# A nanobody against a Jatrophihabitans DUF4232 protein

The target is a DUF4232 domain-containing protein from Jatrophihabitans sp., and the sequence used may be one domain of it.

Target sequence: MSRVSGCATSALTVAALRGSGAAGHQYAFLQFTNKSAKQCSLTGFPGVQLLRGGVLLGKPAARANKPATTVQLAPGRSATARLVGDSTCNAEKSDSIQIYPPNRTEKVVVPLSIRGCPLTIDPVIPS

The site is a surface of strands and loops that includes the target's C-terminal tail. The binder is a 113-residue nanobody, numbered sequentially along its chain rather than by an antibody scheme.

Starting nanobody: DVQLQASGGGSVQAGGSLRLSCVASQNISDDNLMGWYRQVPGSQRERVALILIGFTLYAGSVEGRFTISRDNAKNSIYLQMNNLKPEDSAVYYCRAFLEKLYWGQGTQVTVSS

This is the structural model for those sequences.
Amino acid sequence: MSRVSGCATSALTVAALRGSGAAGHQYAFLQFTNKSAKQCSLTGFPGVQLLRGGVLLGKPAARANKPATTVQLAPGRSATARLVGDSTCNAEKSDSIQIYPPNRTEKVVVPLSIRGCPLTIDPVIPS
Amino acid sequence: DVQLQASGGGSVQAGGSLRLSCVASQNISDDNLMGWYRQVPGSQRERVALILIGFTLYAGSVEGRFTISRDNAKNSIYLQMNNLKPEDSAVYYCRAFLEKLYWGQGTQVTVSS
Repeated sequence: MSRVSGCATSALTVAALRGSGAAGHQYAFLQFTNKSAKQCSLTGFPGVQLLRGGVLLGKPAARANKPATTVQLAPGRSATARLVGDSTCNAEKSDSIQIYPPNRTEKVVVPLSIRGCPLTIDPVIPS
Repeated sequence: DVQLQASGGGSVQAGGSLRLSCVASQNISDDNLMGWYRQVPGSQRERVALILIGFTLYAGSVEGRFTISRDNAKNSIYLQMNNLKPEDSAVYYCRAFLEKLYWGQGTQVTVSS
């Protein structure tokens, strides 16, 4: 059993992919790829806040009631975390999302256009 | 523990089609992240396609040619591979995340020019 350090934000490529909507829900998927030369791990829930025009849109995503998992990422490997929200509220759409990888205080901002409705974030799982 | 049984590989000429199947030994649902990966000797496994409720993702090299689908009543996922190219030759593995990560046995796909 080897001990593996947590992935620093700078060791990750972070992307947000909009999913298909279904039955009044919208989905997005955050991808965290280890771009460093060393294995690192991610545990638990990303911090997530939508933006529009650089301004906070809505509230931070609430954590889903699911157990945290630890994902070991060899170089080039990825984890994903799902965002879920109601799509029927009348909020404006975001143009970006700020993301804190699990247990990190440094954020990344990436494009994402979804409605600023209340959101729930799942813990990371390997992808 | 869950077993995943992949099948449907084989040899085809370029431009041909194959359909891979993967059967899970216990019930799967749309909330379980399922996918197909492939590996060429000497390389790491690469992600080909993922499926989850509200989401499918394809590697850029297969988009428009490959389609992932699931049939929860048969505890199965599928990969329809059309317009196959020699660079698609690899061992294909199915993968499921339920309470933890499970891999199936590989099935060989060989595409000749």

All structures and binding effects described here are computed, and none has been measured.

At the start, the nanobody's CDR2 lies against target L17, S20, Y27 and F29. In CDR1, D31 forms a salt bridge with target R82. CDR3 meets target I125 and P126, while the framework hydrogen-bonds to target R77 and S127. Every change is made in the nanobody, and each variant is compared with the baseline, the best design up to that point.

## CDR2 and CDR3

Problem: What does F55D/F97Y do to the starting design?

Solution: It is predicted to improve binding and becomes the baseline. In CDR2, F55 lay against target L17 and F29, whereas D55 hydrogen-bonds to Y27 and to both the side chain and backbone of S20. In CDR3, Y97 keeps target I125, trading P126 for K66 and D122. The pose shifts, and binder D31 exchanges its salt bridge for a backbone hydrogen bond to R82. The new polar contacts plausibly help, but this variant cannot separate the two changes.

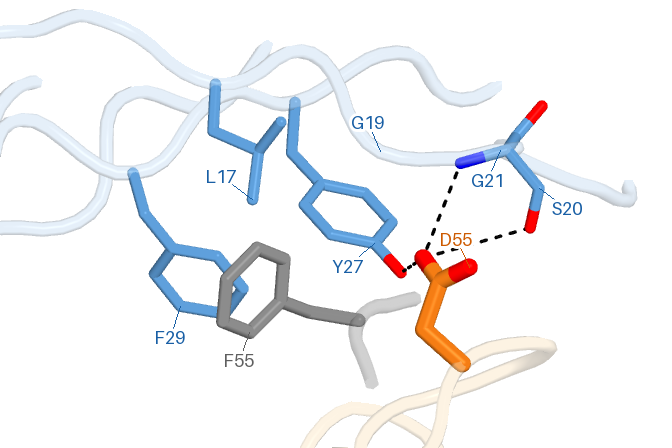
F55D near target L17, S20, Y27 and F29, with the old side chain gray, the new one orange and target residues blue. These views use one predicted model apiece and draw its polar contacts as dashes; the discussion ignores those that don't recur across predictions.

Problem: How does I53W/E99D compare?

Solution: Binding is predicted to improve, and both changes are carried forward. I53 in CDR2 touched target A22 and Y27; the broad tryptophan ring adds G21, H25 and V84. Position 99 in CDR3 only grazes target K66 and P67 with either acid. Wider packing is the likelier explanation, though neither change is isolated here.

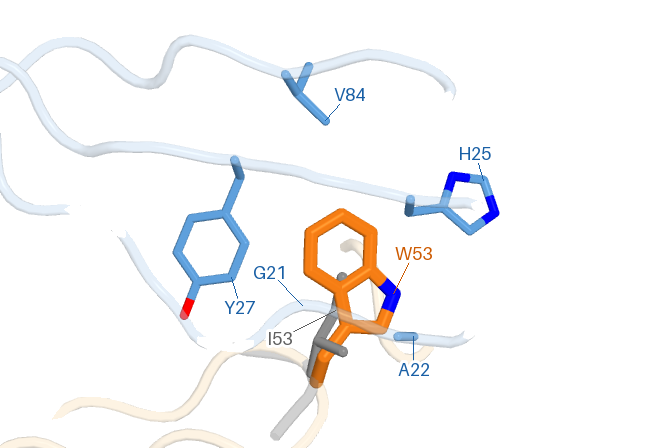
I53W with target G21, A22, H25, Y27 and V84.

Problem: What happens with D55F/Y97F?

Solution: Restoring both phenylalanines is predicted to impair binding severely. No reliable pose emerges, so new contacts cannot be read. The pair removes the carboxylate that bonded to target S20 and Y27, along with the tyrosine hydroxyl at 97.

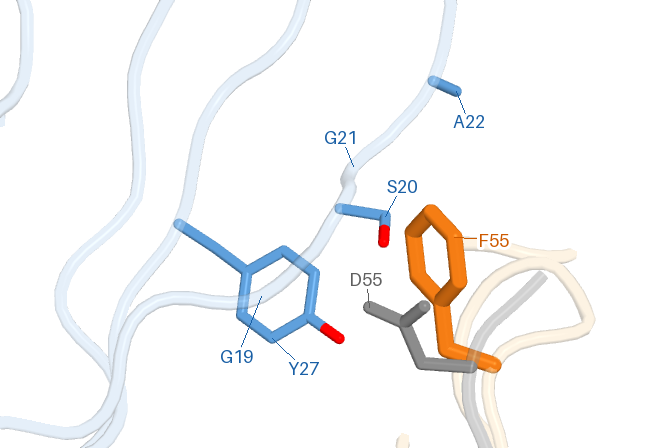
D55F laid onto the earlier pose, near target G19, S20, G21 and Y27.

Problem: What is the effect of D55E?

Solution: This change is predicted to impair binding greatly. Glutamate keeps the charge and the hydrogen bonds to target S20 and Y27, although it no longer packs against Y27. The contacts hardly explain so large a drop; perhaps the extra methylene makes the same bonds harder to hold.

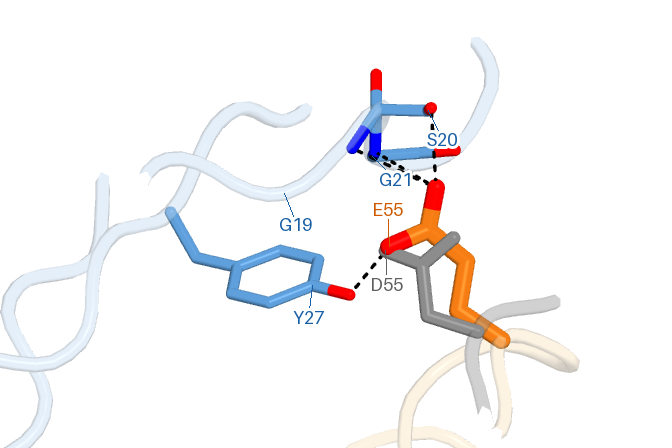
D55E beside target G19, S20, G21 and Y27.

Problem: How does L52V/L98F fare?

Solution: The pair is predicted to impair binding sharply. V52 in CDR2 still touches target Y27 and F29, and position 98 in CDR3 still only brushes K66. However, the pose shifts, separating binder W53 from G21, K100 from P67 and L101 from I125. Either the shorter valine or the bulkier phenylalanine could be responsible.

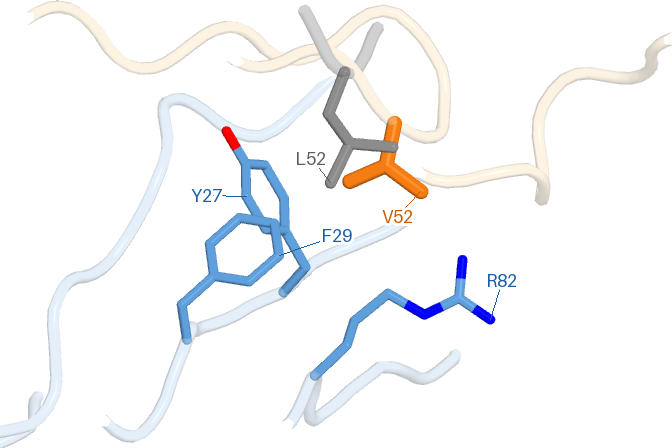
L52V near target Y27, F29 and R82.

Problem: What follows from L101I in CDR3?

Solution: It is predicted to impair binding. Both isomers rest on target I125, but neighbouring binder K100 loses its contact with P67. Branching closer to the backbone may disturb how the loop lies.

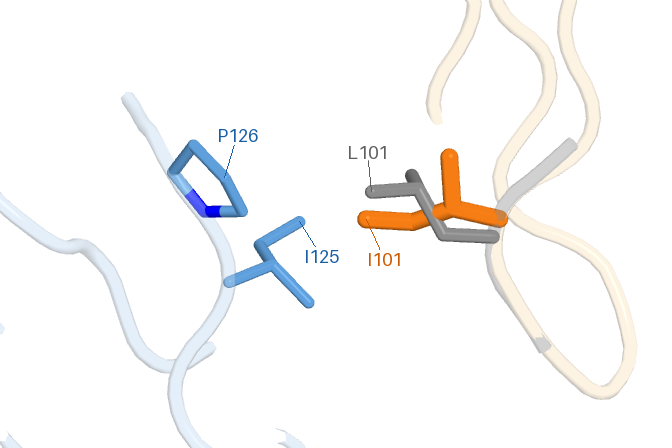
L101I beside target I125 and P126.

Problem: What does Y97F do alone?

Solution: It is predicted to impair binding heavily. Y97 lay against target K66, D122 and I125, and the variant cannot be placed with confidence. Only a hydroxyl is removed, which suggests that a polar tip suits these charged neighbours, although no specific hydrogen bond is identified.

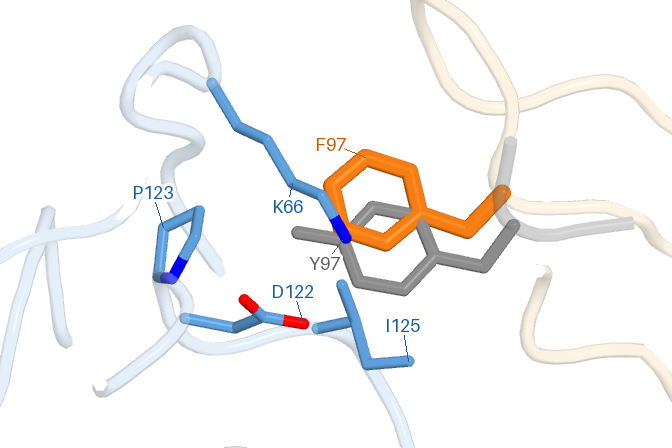
Y97F with target K66, D122, P123 and I125.

Problem: How does the design respond to D55S?

Solution: Binding is predicted to be greatly impaired. The nanobody adopts a different pose, where S55 touches target Y27 and F29 and hydrogen-bonds to R82. A single hydroxyl apparently cannot replace the carboxylate's bonds to S20 and Y27.

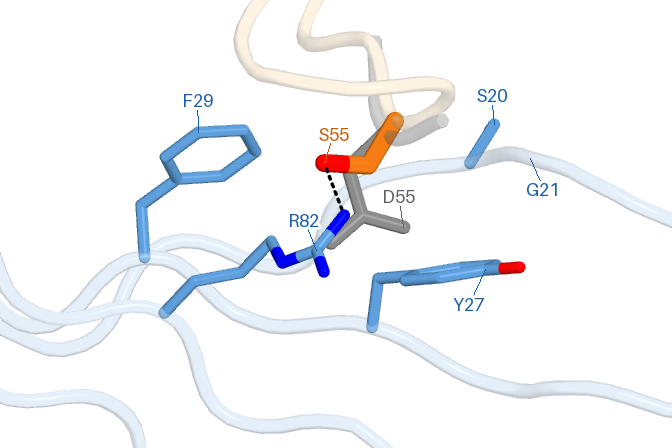
D55S near target S20, Y27, F29 and R82, with the old binder laid onto the new pose.

Problem: What comes of L52I/Y97R?

Solution: Together they are predicted to impair binding severely. The complex has no dependable pose. Isoleucine alters the shape facing target Y27 and F29, while arginine replaces a ring with a flexible, positive side chain near K66. Either might be unfavourable.

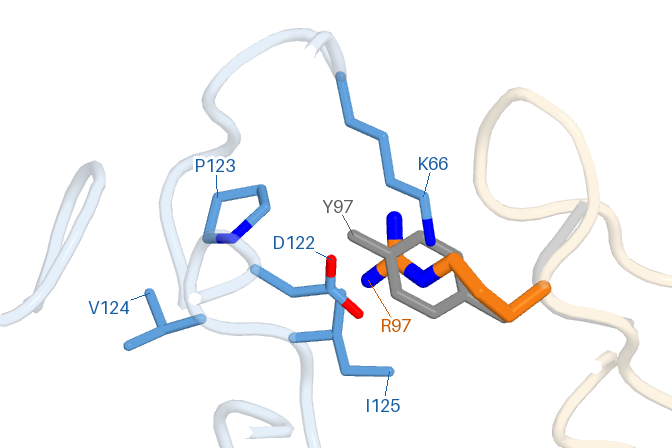
Y97R laid onto the earlier pose, near target K66, D122, P123 and I125.

Problem: What about D55F by itself?

Solution: The change is predicted to impair binding greatly. Even with Y97 retained, the pose is uncertain. A phenyl ring cannot reproduce the hydrogen bonds to target S20 and Y27, which supports a role for aspartate in holding CDR2 in place.

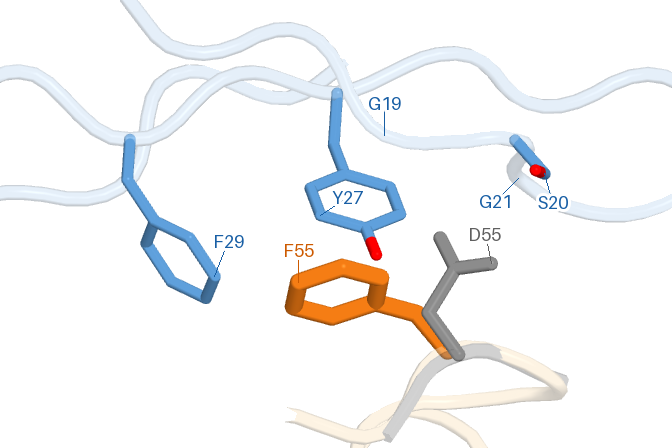
D55F laid onto the earlier pose, beside target S20, G21, Y27 and F29.

## CDR1, with CDR3

Problem: How does D31I/L98V perform?

Solution: It is predicted to impair binding by a wide margin. D31 made a backbone hydrogen bond with target R82 and L98 skimmed K66, but neither replacement keeps a stable contact. In the shifted pose, binder L33 leaves F29, L52 leaves Y27, and W53 loses G21 while gaining R82 and I125. Removing an acid near an arginine may contribute, but the two changes are not separated.

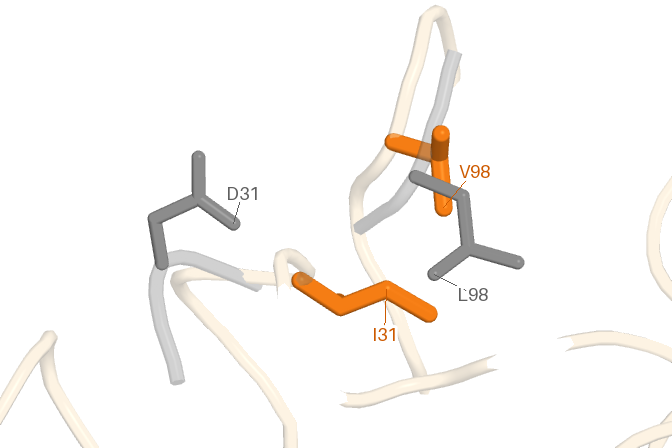
D31I/L98V, with the old binder laid onto the new pose and no target residue close enough to draw.

Problem: What does D31E do?

Solution: It is predicted to improve binding, and E31 joins the baseline. Both acids make a backbone hydrogen bond with target R82, so that contact does not explain the gain. The longer side chain may place its charge more favourably near the arginine, though no salt bridge is modelled. In this baseline, binder D55 also bonds to the backbone of target G21.

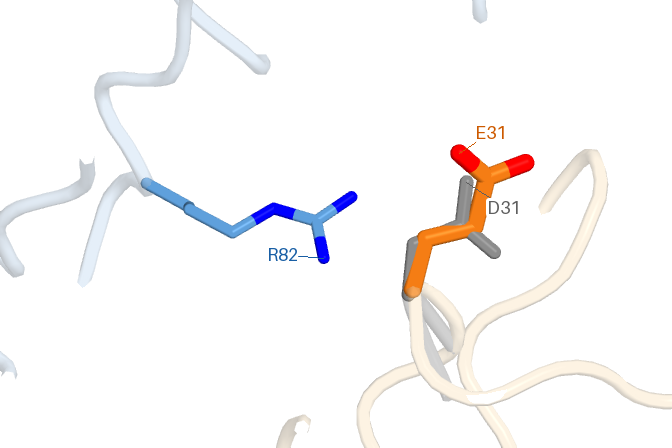
D31E beside target R82.

## CDR2 and CDR3 around positions 55 and 99

Problem: What is the result of D55T/L98M?

Solution: Binding is predicted to be sharply impaired. T55 gives up the bonds to target S20, G21 and Y27 and bonds to R82 instead, while M98 has no lasting contact. The pose shifts, and binder E31 and Y37 lose their bonds to R82 and S127. The resemblance to D55S points toward position 55, without excluding L98M.

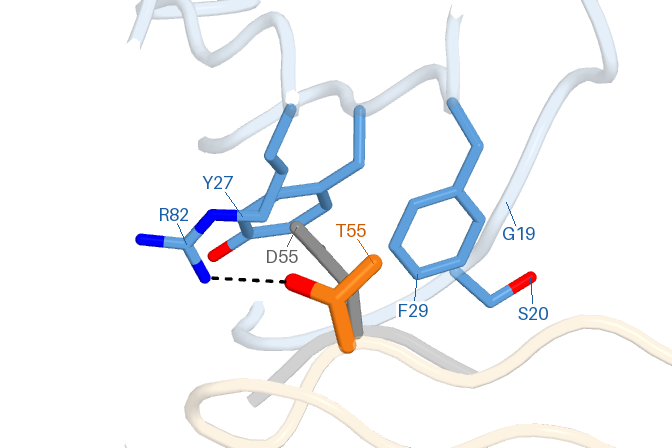
D55T near target S20, Y27, F29 and R82, with the old binder laid onto the new pose.

Problem: How does D55S/D99V compare?

Solution: This pair is predicted to impair binding greatly. The pose is different, with S55 again against target Y27 and F29 and bonded to R82. V99 loses the aspartate's light touch on K66 and P67. Serine alone did much the same earlier, so the valine's share is unclear.

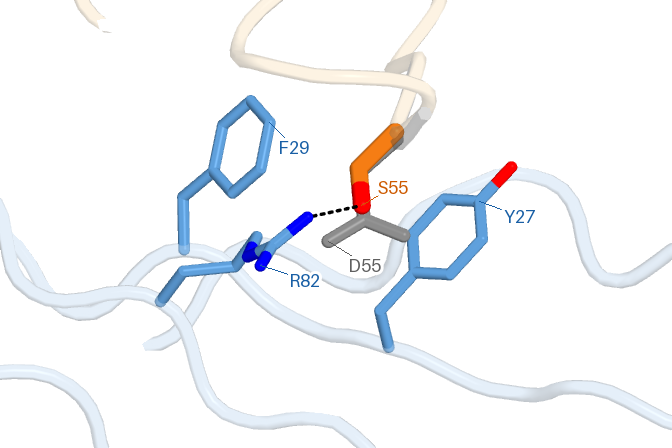
D55S near target Y27, F29 and R82, with the old binder laid onto the new pose.

Problem: What happens with D55N?

Solution: It is predicted to impair binding severely. No trustworthy pose is found, although asparagine nearly matches aspartate in shape. The amide removes the charge and turns one acceptor into a donor, which may suit the donors of target S20, G21 and Y27 poorly. Together with D55E, this suggests that both charge and length matter.

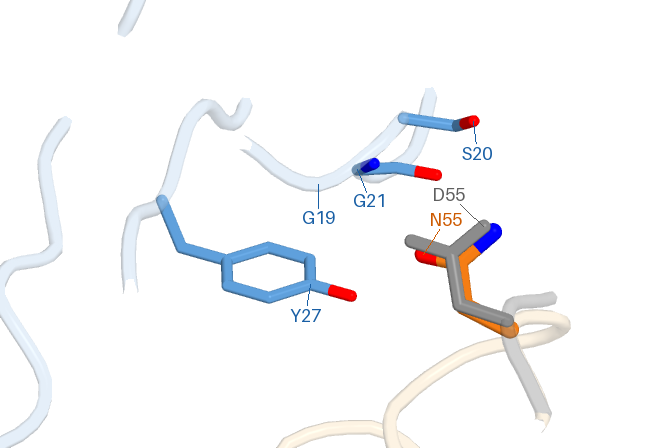
D55N laid onto the earlier pose, near target G19, S20, G21 and Y27.

Problem: What is the effect of D99G?

Solution: Glycine is predicted to impair binding heavily. D99 only grazed target K66 and P67, yet with G99 that contact disappears and the nanobody takes a different pose. So light a contact explains little. Aspartate may help shape CDR3 or offer a favourable charge near the lysine.

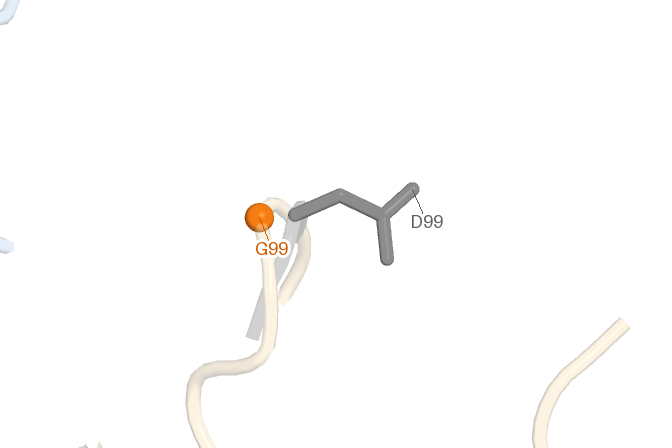
D99G, with the old binder laid onto the new pose and no target residue within drawing range.

## The aromatic contacts of CDR2 and CDR3

Problem: How does L52Y/Y97W fare?

Solution: The two larger side chains are predicted to impair binding greatly. Y52 keeps target Y27 but trades F29 for R82 and V84, while W97 retains only I125. The pose shifts, costing binder R45 its bond to R77, Y37 its packing on S127 and W53 its contact with G21. Extra bulk at either position may displace the nanobody.

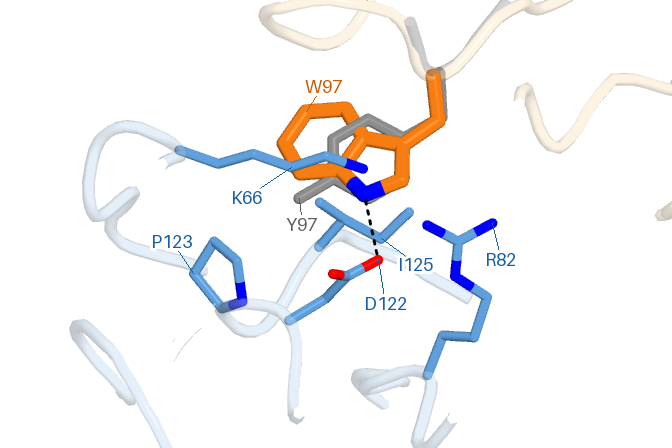
Y97W among target K66, R82, D122, P123 and I125.

Problem: What does W53F/L98E do?

Solution: Binding is predicted to be impaired by a large amount. F53 keeps target A22, H25 and Y27 but misses G21 and V84, and binder K100 leaves P67. New backbone hydrogen bonds, from binder E98 to K66 and L52 to Y27, do not compensate. The smaller ring is a plausible cause, though L98E may also contribute.

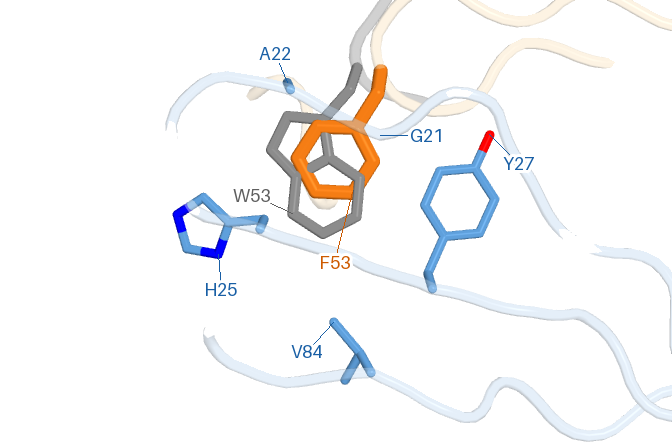
W53F with target G21, A22, H25, Y27 and V84.

Problem: What follows from Y97F/L98F?

Solution: The variant is predicted to impair binding. F97 keeps target K66, D122 and I125 and adds P123, while F98 merely brushes K66. Binder K100 again loses P67. The penalty is milder than for Y97F on the earlier baseline, so the cost of losing the hydroxyl may depend on the surrounding sequence.

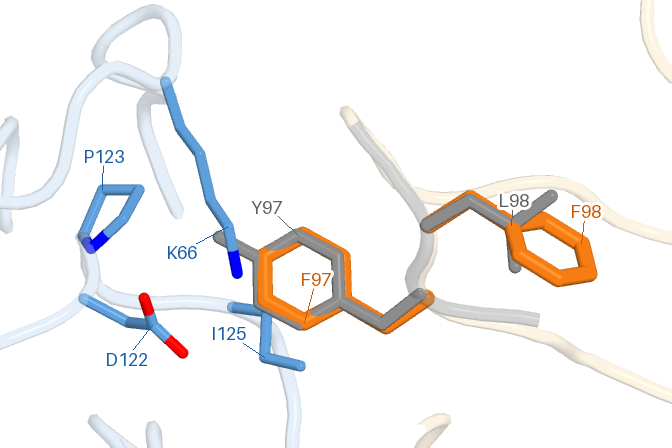
Y97F/L98F near target K66, D122, P123 and I125.

## What the target wants from a binder

The best design overall carries D31E/I53W/F55D/F97Y/E99D. It is predicted to bind far better than the starting nanobody, and its interface is modelled with confidence.

Final nanobody: DVQLQASGGGSVQAGGSLRLSCVASQNISDENLMGWYRQVPGSQRERVALILWGDTLYAGSVEGRFTISRDNAKNSIYLQMNNLKPEDSAVYYCRAYLDKLYWGQGTQVTVSS

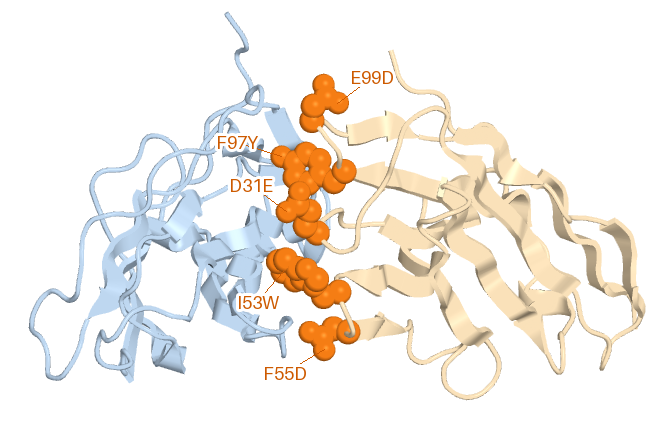
The whole final complex, with the target pale blue, the binder pale orange and side chains that differ from the start as orange spheres.

In CDR2, the predictions favor a short, charged hydrogen-bond acceptor beside hydrophobic packing. Binder D55 bonds to target S20, G21 and Y27, and every replacement tried fares much worse. W53 spreads from target G21 to V84, while L52 rests on Y27 and F29, although the evidence for these two comes from paired changes.

In CDR3, they favor tyrosine at 97 against target K66, D122 and I125, leucine at 101 on I125, and aspartate at 99. Binder K100 touches P67, a contact lost in several poorer variants. No variant replacing L98 does better, but that position is never changed alone.

In CDR1, glutamate is favored over aspartate at 31, near target R82. The remaining contacts are not tested by substitution: binder L33 meets F29, R95 bonds to P126, and framework Y37 holds S127 while Q44 and R45 bond to R77.

The predictions argue against altering charge or length at 55, removing the hydroxyl at 97, and placing glycine at 99 or isoleucine at 101. Even conservative changes can be costly on this surface, and new contacts are a poor guide when they displace the pose that supports the others.